Stepwise mutation of a minibinder against a polyketide cyclase/dehydrase

The site on this polyketide cyclase/dehydrase posed a mixed chemical problem. Aromatic and aliphatic side chains lay among carboxylates and arginines, so a binder had to cover nonpolar surface while accommodating charges of both signs. A 65-residue minibinder was mutated in steps, each applied to the best design so far, called the incumbent. All structures and binding effects described here were computed, and none was measured experimentally.

Target sequence: MYDHVIWPEQFDPRISPIYALNDIDIKAPPEVVWALLVNAENWASYFPPEDRVKILSGDSELQAGTTFHRVTVGFPMSLVVTEYVPGRRIAWSATVDGDSTHSSAYHGWVITPTPDGCHLLTEETQQGEFFLETLGRKHPGALYRYHQEWVERLAQAAEARVAEQQRA

Starting binder sequence: MSIVVLRLPLPNRPDFHVPVEVDPSDDGDPDSPAVQAALRRKLAILRRYEPEFNVDESDLRIEFV

The two are predicted to dock like this:
């Protein structure tokens, strides 16, 4: 059975002005991919644009209720992990710091085992005028392209880690 | 990778769309087997994880960008 992002009503993709869905098959076990995903302060080790991530809640990695901050392509955001099923699903909500339009986002990830490793799904919805202007009107498709590079880089890192383990 | 756009006719969102990656060598040919395979794969993913979109293949429109 496949797991699913549980959208809060305001973030439902059917009503959200901005939506991206990305996915990739990965030749690595779910647990390897999960470890890379929840180690948020080190995302830049494989995905350089995420080089300013700080966990604020004292956790060593993302967990249920973790609060964290990130600056993504100059967008300072405050985030809270709201869905957490170890090894299978994580999601967080985000607000843009200092934004008077109160723009917000919901971003979820689902990992599903496959015969050759796992499948990684990520989805994000966004609302509010800051996101509409920047990622809706000025840069349509930018969210999708950003996430596509992210999942590709994560997959490469996971597969490299498996290769290293097999040589040990 | 080139991106094509699948337009999804939602009741409240007639301009709703989802990007799909295709090989640049197939760009501009909606009938190519590789483009069709990429579209069917993305549609299968959408149906699996977001069944409430209620997407039918006959409702899809392809737009090369």
């Amino acid at each position: 059975m496949y797991d699913h992002v549980i959208w809060p009503e305001q973030f439902d993709p059917r009503i959200s002005p901005i939506y991206a869905l990305n996915d990739i098959d990965i030749k690595a076990p779910p647990e390897v991919v999960w470890a890379l995903l929840v180690n948020a302060e080190n995302w830049a080790s494989y995905f350089p644009p995420e080089d300013r991530v700080k966990i604020l809640s004292g956790d060593s990695e993302l967990q249920a209720g973790t609060t964290f901050h990130r600056v993504t392509v100059g967008f300072p955001m405050s985030l809270v992990v709201t869905e957490y099923v170890p090894g299978r699903r994580i999601a967080w909500s985000a607000t843009v710091d200092g934004d008077s339009t109160h723009s917000s986002a919901y971003h979820g990830w689902v990992i599903t085992p496959t015969p050759d490793g796992c499948h990684l799904l990520t989805e994000e919805t966004q609302q509010g005028e800051f996101f509409l202007e920047t990622l809706g009107r000025k840069h349509p498709g930018a969210l999708y392209r950003y996430h596509q590079e992210w999942v590709e880089r994560l997959a490469q890192a996971a597969e490299a880690r498996v290769a290293e383990q097999q040589r040990a | 990778m080139s991106i094509v756009v699948l337009r999804l006719p939602l009741p409240n969102r007639p301009d709703f769309h989802v990007p799909v990656e295709v090989d640049p060598s197939d760009d501009g040919d909606p009938d190519s087997p590789a483009v069709q395979a990429a579209l069917r794969r993305k549609l299968a993913i959408l149906r699996r994880y977001e069944p409430e979109f209620n997407v039918d293949e006959s409702d899809l429109r392809i737009e090369f960008v």

Mutations and unqualified residues belong to the binder, and target residues are marked as such. Initially, the binder's helix lay against target strand residues including Leu21, Asp23 and Leu121. Its second strand met target Tyr19, Tyr144 and Gln148, and its loops reached the target loop around Arg14.

1. The first step combined K42W, I45F, Y49W and E50G. Lys42 and Ile45 had both contacted target Asp23, while Tyr49 and Glu50 had hydrogen-bonded to target Thr112 and Trp7, respectively. The variant was predicted to bind far less tightly than the incumbent. No reliable pose emerged. Three bulkier residues may have crowded the helix face while polar contacts were lost.

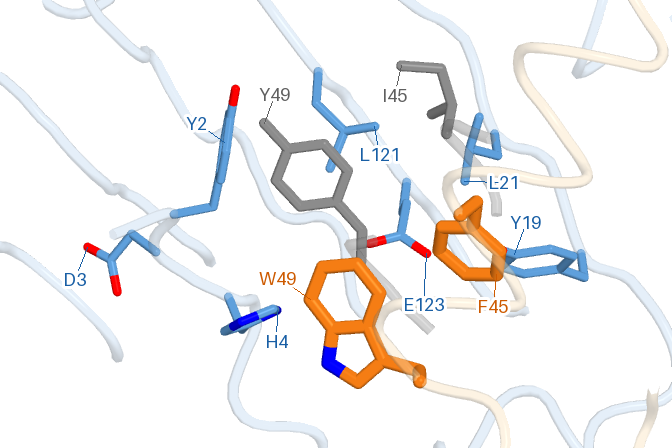
Y49W and I45F overlaid on the earlier pose near target Tyr2, Leu21 and Leu121, with old side chains gray, new ones orange and target residues blue. Here and below, any dashes link polar atoms that lie close in one sampled model; the discussion ignores those that don't recur across predictions.

2. E21V and F53W replaced a strand glutamate lying against target Gln148 and a loop phenylalanine touching target Pro13, Arg14 and Tyr19. The binder bearing them was modelled to bind worse than the incumbent. Val21 gained packing and a backbone hydrogen bond with target Tyr144, and Trp53 kept the old partners. However, Glu50 and Glu52 lost packing contacts, suggesting that the larger ring disturbed its loop.

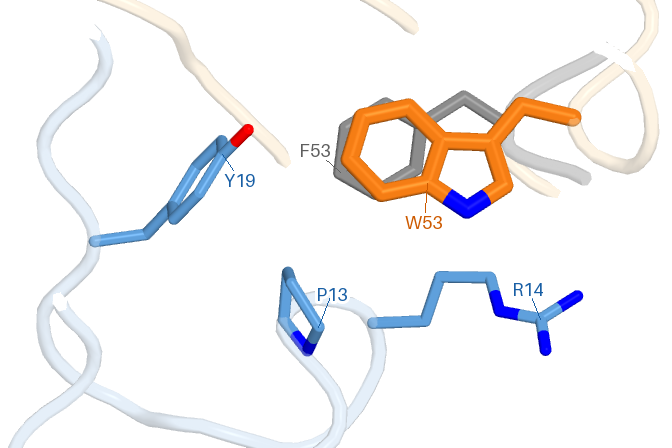
F53W beside target Pro13, Arg14 and Tyr19.

3. E21Y, R48L, Y49F and E50M altered residues that had touched target Gln148, Tyr2, Thr112 and Trp7, respectively. Introducing them gave a large decline in computed binding. The variant could not be placed with confidence. Phenylalanine lacks the tyrosine hydroxyl and methionine lacks a carboxylate, so lost hydrogen bonds at positions 49 and 50 were one plausible cause.

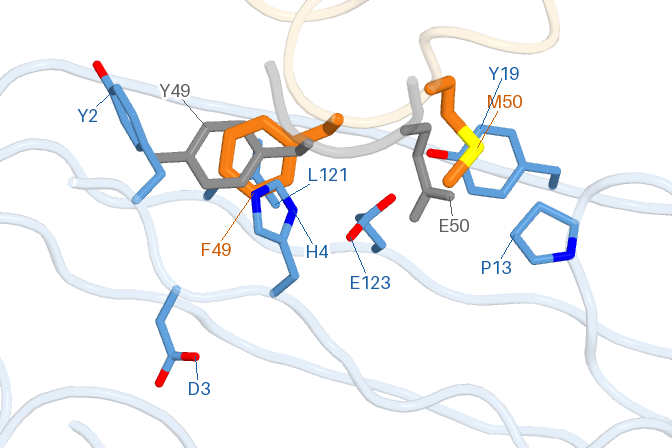
Y49F and E50M near target Tyr2, Leu121 and Glu123.

4. P19E and R41F replaced a strand proline resting on target Tyr144 and a helix arginine paired with target Asp23 and Asp25. The result was likely a much poorer binder than the incumbent, according to the model. Its placement was uncertain, but phenylalanine could not have replaced the arginine's salt bridges to this acidic patch.

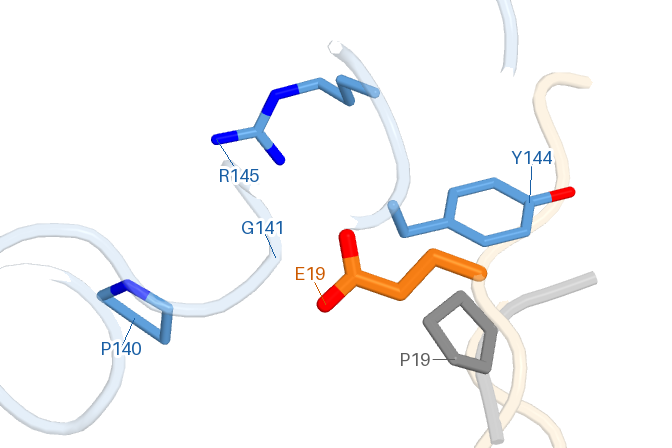
P19E overlaid on the earlier pose near target Gly141, Tyr144 and Arg145.

5. Y49E was paired with E52R. Tyr49 had nestled among target Tyr2, His119 and Leu121, and Glu52 had formed a salt bridge with target Arg14. The expected effect on affinity was strongly detrimental. No dependable pose was obtained. A carboxylate probably suited the tyrosine's surroundings poorly, and Arg52 may have repelled target Arg14.

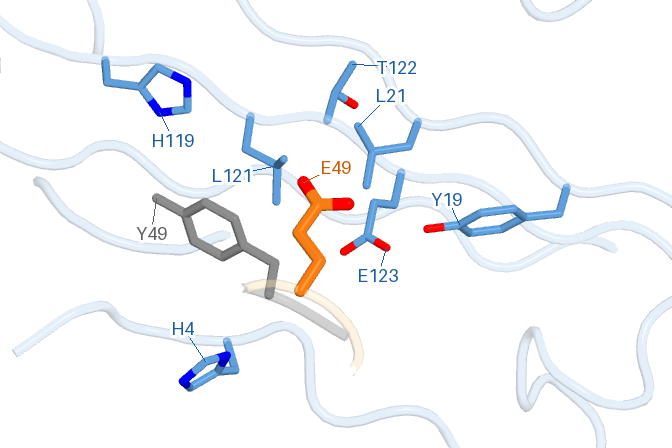
Y49E overlaid on the earlier pose near target His119, Leu121 and Glu123.

6. This step made L10V, R13K, E21D and E50D. Leu10 had grazed target Arg14, and Arg13 had hydrogen-bonded to the backbone of target Ser16. Glu21 had touched target Gln148, while Glu50 had bonded to target Trp7 close to the like-charged target Glu123. The predicted outcome was a gain of affinity, and all four mutations were carried forward. In a shifted pose, Asp21 hydrogen-bonded to target Tyr144 and Asp50 paired with target Arg14. Val10 remained marginal, and Lys13 had no stable partner. Either shortened carboxylate could have contributed, but neither was tested alone.

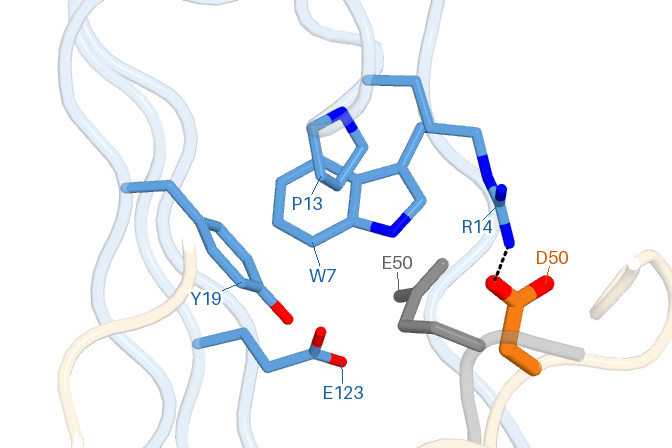
E50D among target Trp7, Arg14 and Glu123.

7. V10D, F16M, Y49M and P51L came next. Val10 and Pro51 had only brushed the target, whereas Phe16 had covered target Pro13, Arg14 and Tyr19, and Tyr49 had hydrogen-bonded to target Thr112 and His119. The variant was predicted to bind far less tightly than the incumbent. Its contacts could not be assigned, although flexible methionines were plausibly poor substitutes for two well-packed rings.

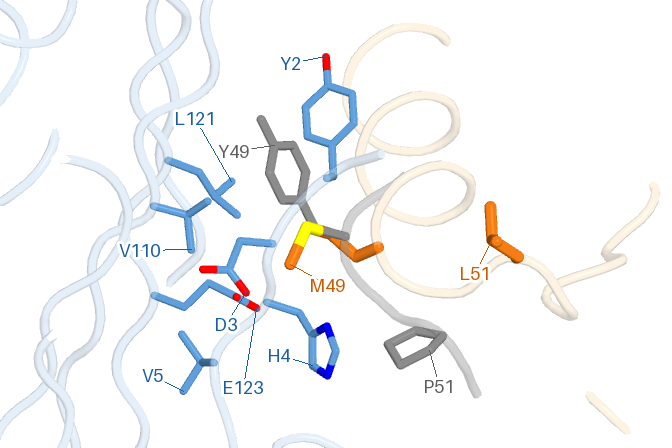
Y49M and P51L near target Tyr2, His4, Val110 and Leu121.

8. V10L, F16R, P19N and R48E changed two loop residues next to target Arg14, the proline on target Tyr144 and the arginine on target Tyr2. The binder bearing them was modelled to bind much worse than the incumbent. No pose was convincing. Exchanging Phe16 for a positive charge beside target Arg14 may have been especially costly.

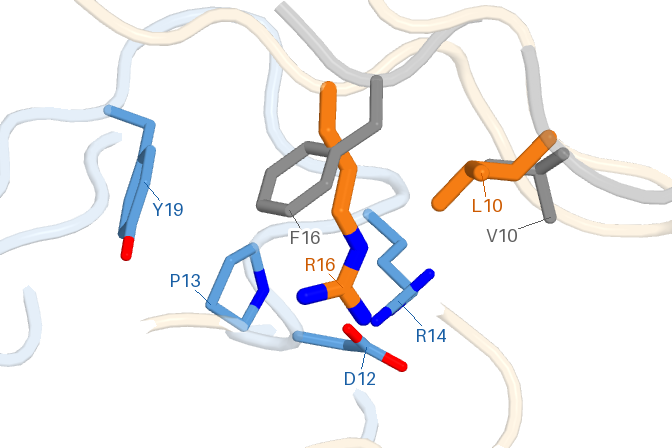
F16R and V10L overlaid on the earlier pose near target Pro13, Arg14 and Tyr19.

9. K13R and P19Y replaced a loop lysine without a steady partner and the strand proline on target Tyr144. Introducing them gave an improvement in computed binding, and this variant became the incumbent. Binder Tyr19 lay against target Gly141 and Tyr144 and hydrogen-bonded to the glycine's backbone, while Arg13 only skimmed target Arg14 and Ile15. The tyrosine seemed the likelier contributor, since glycine leaves room for a ring to approach the main chain.

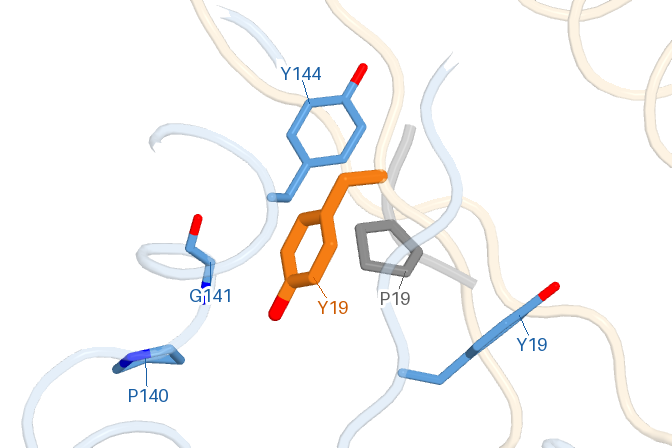
P19Y beside target Pro140, Gly141 and Tyr144.

10. I3L, Y19P, I45V and D50R were applied together. Ile3 and binder Tyr19 had touched target Tyr144, Ile45 had rested on target Asp23, and Asp50 had paired with target Arg14. The model indicated a likely poorer binder than the incumbent. The pose moved and Arg50 formed a salt bridge with target Glu123, but the hydrogen bonds from positions 19 and 21 disappeared. Their loss may have outweighed the new pairing.

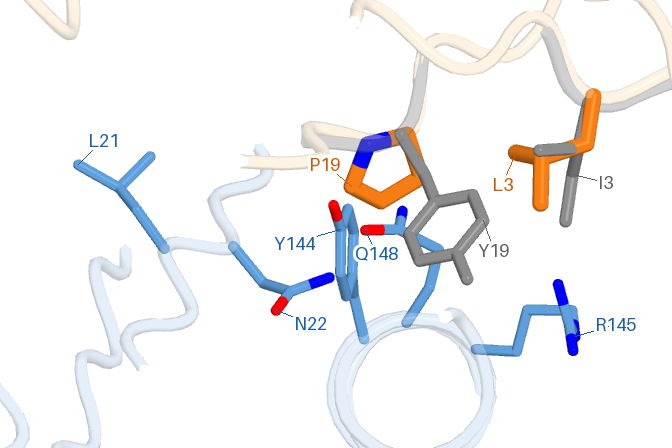
Y19P and I3L near target Tyr144, Arg145 and Gln148, with the old binder overlaid on the new pose.

11. Y19P and D21S altered the strand residues hydrogen-bonded to target Gly141 and Tyr144. The expected effect on affinity was strongly detrimental. Pro19 still touched target Tyr144, and Ser21 made a backbone hydrogen bond to it. The bond to target Gly141 and the packing by Asp21 were gone, and salt bridges gained by Lys42 and Glu52 apparently did not compensate.

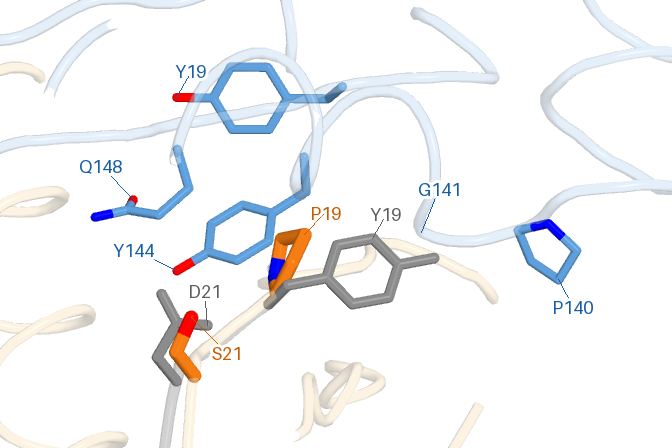
Y19P and D21S near target Gly141, Tyr144 and Gln148.

12. This step combined I3D, R13W, R41N and K42L. Ile3 had lain against target Tyr144 and Arg145, and Arg13 had been peripheral. Arg41 had bridged target Asp23 and Asp25, and Lys42 had bonded to the backbone of target Leu21. The predicted outcome was a large loss of affinity, with no trustworthy pose. Removing both positive charges facing the target's aspartates offered one explanation.

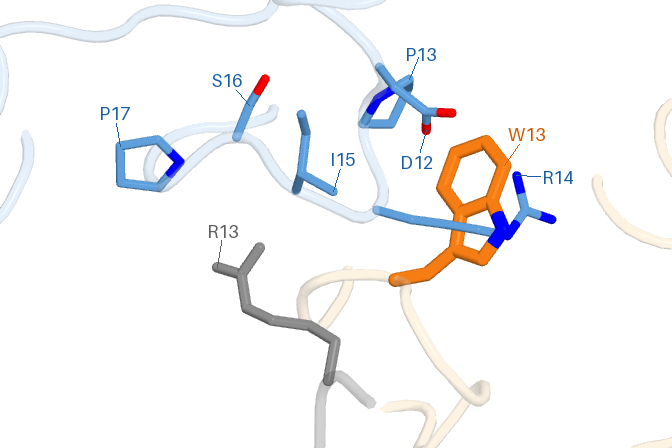
R13W overlaid on the earlier pose near target Arg14, Ile15 and Ser16.

13. Y19F and I45K changed the tyrosine bonded to target Gly141 and the helix isoleucine on target Asp23. The variant was predicted to bind far less tightly than the incumbent. Its orientation was unresolved. The missing hydroxyl could have mattered, as could the cost of partly burying a lysine, and the two effects were not separable.

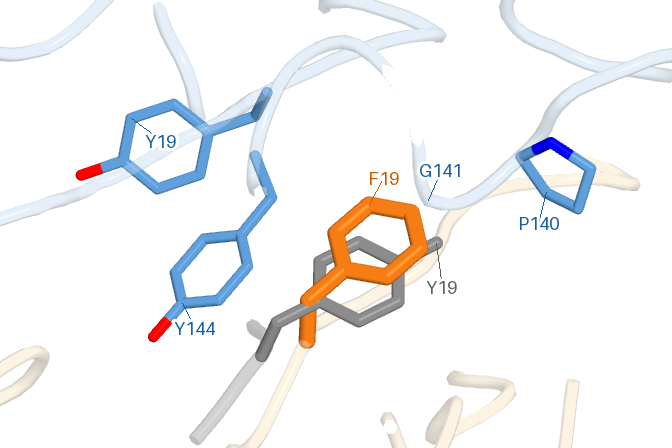
Y19F beside target Gly141 and Tyr144.

14. I3L and L46V modified residues that had packed against target Tyr144 and Arg145, and target Leu21, respectively. The binder bearing them was modelled to bind about as well as the incumbent, which was retained. Leu3 kept the same partners, Val46 only grazed target Leu21, and Asp21 gained a salt bridge with target Arg145. Both positions appeared to tolerate modest aliphatic changes.

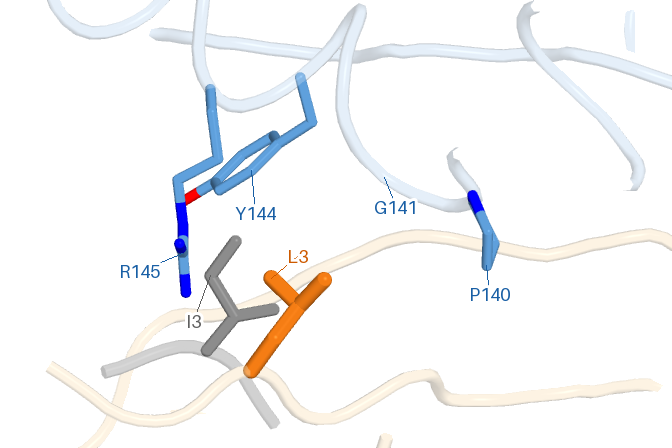
I3L beside target Tyr144 and Arg145.

15. Y19P and I45V replaced the ring on target Gly141 and Tyr144 and shortened the side chain on target Asp23. Introducing them gave a decline in computed binding. Val45 kept its partner, but Pro19 did not reach target Gly141, and Asp21 lost contact with target Tyr144. As in step 10, a loosened strand was a plausible cause.

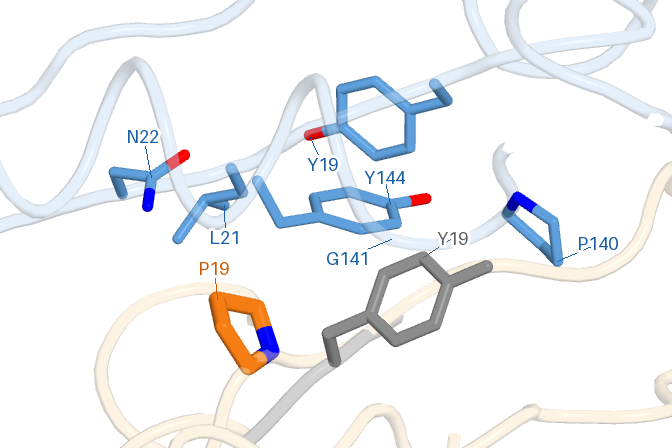
Y19P near target Pro140, Gly141 and Tyr144.

16. H17Y, Y19W, K42W and D50E followed. His17 had brushed target Tyr19, binder Tyr19 and Lys42 had bonded to the target's backbone, and Asp50 had paired with target Arg14. By prediction, this was likely a much poorer binder than the incumbent. No reliable structure showed why, although three enlarged side chains may have exceeded the available space.

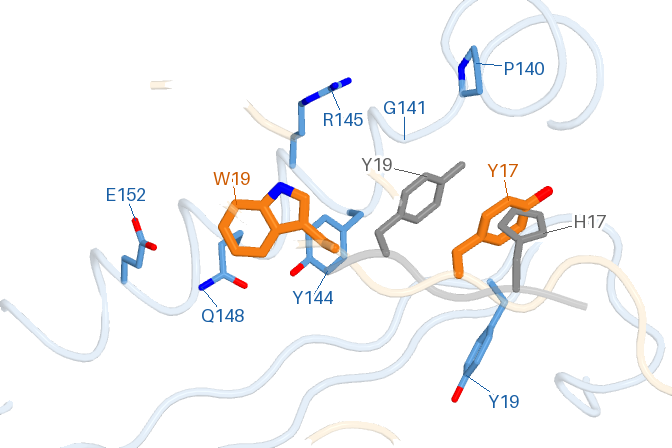
Y19W and H17Y overlaid on the earlier pose near target Tyr19, Gly141 and Tyr144.

17. H17E, Y19A, D21E and D50E changed residues adjoining target Tyr19, Gly141, Tyr144 and Arg14, respectively. The expected effect on affinity was detrimental. Glu17 stayed marginal, and Glu50 exchanged target Arg14 for target Trp7. Ala19 and Glu21 still touched target Tyr144 but lacked their predecessors' hydrogen bonds, and Glu21 approached the like-charged target Glu152. These strand changes offered the likeliest explanation.

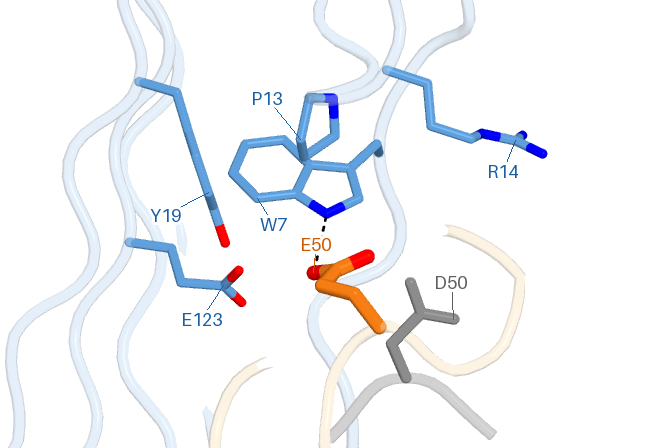
D50E among target Trp7, Arg14 and Glu123.

18. Y19P and R48A replaced the tyrosine on target Gly141 and Tyr144 and the helix arginine on target Tyr2. The predicted outcome was a large loss of affinity. Pro19 again lacked the bond to target Gly141, while Ala48 still touched target Tyr2. The contacts did not explain why the loss exceeded that in step 15.

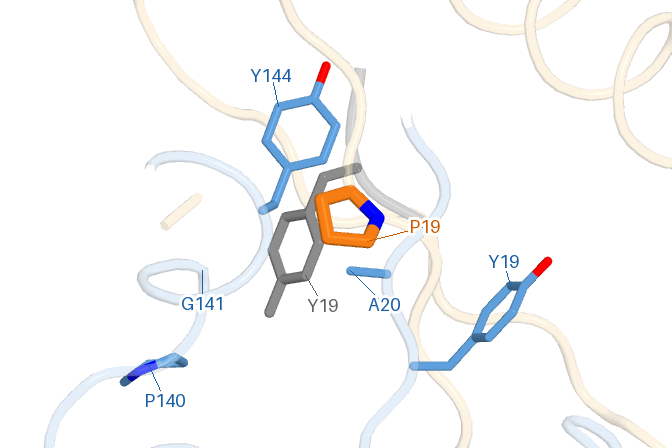
Y19P near target Tyr19, Gly141 and Tyr144.

19. V10L and D50E lengthened a loop valine with no stable contact and the aspartate paired with target Arg14. The variant was predicted to bind more tightly than the incumbent and replaced it. Leu10 packed against target Arg14, Glu50 hydrogen-bonded to target Trp7 despite the nearby target Glu123, and Lys42 regained its salt bridge with target Asp23. The added contacts may have outweighed the lost ion pair, but neither mutation could be credited alone.

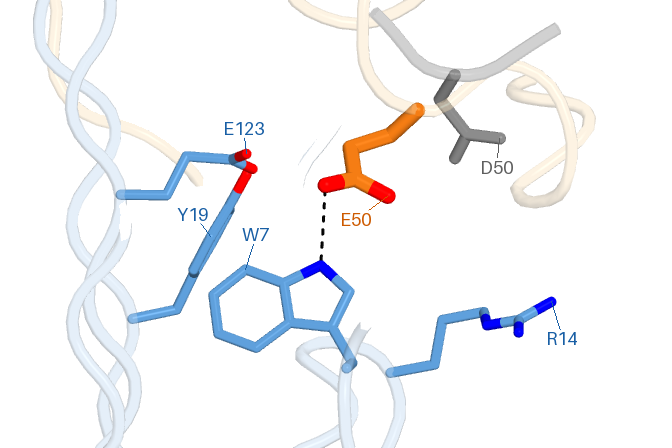
D50E beside target Trp7, Arg14, Tyr19 and Glu123.

The design from step 19 was the best overall, with a confidently modelled interface and far better predicted binding than the start. Because three mutations from step 6 had been reversed, it differed from the starting binder only by P19Y and E21D.

Final binder sequence: MSIVVLRLPLPNRPDFHVYVDVDPSDDGDPDSPAVQAALRRKLAILRRYEPEFNVDESDLRIEFV

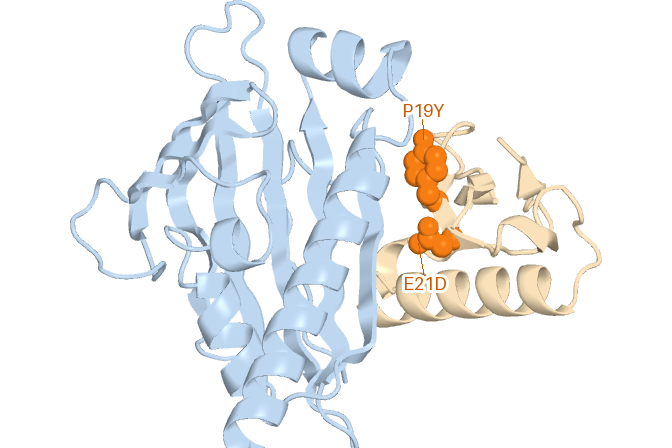
The whole final complex, with the target pale blue, the binder pale orange and side chains differing from the start as orange spheres.

The predictions favored a binder strand that combined packing with hydrogen bonds, using tyrosine at position 19 against target Gly141 and Tyr144 and aspartate at 21 against target Tyr144. Every variant that replaced this tyrosine fared worse, although each carried other mutations. On the helix, the favored arrangement was positive residues at 41 and 42 facing the patch formed by target Asp23 and Asp25, aliphatic residues at 45 and 46 over target Leu21, and arginine at 48 on target Tyr2. Tyrosine at 49 supplied both a ring and hydrogen bonds to target Thr112 and His119.

In the loops, the predictions favored phenylalanines at 16 and 53 around target Pro13 and a carboxylate at 50, with glutamate preferred when accompanied by Leu10. Small aliphatic exchanges at 3 and 46 were tolerated. The models disfavored variants that introduced tryptophan at the interface, removed the helix's positive charges, or put charges in place of Phe16, Ile45 or Tyr49. Since every step combined mutations, these preferences for individual positions remained inferences.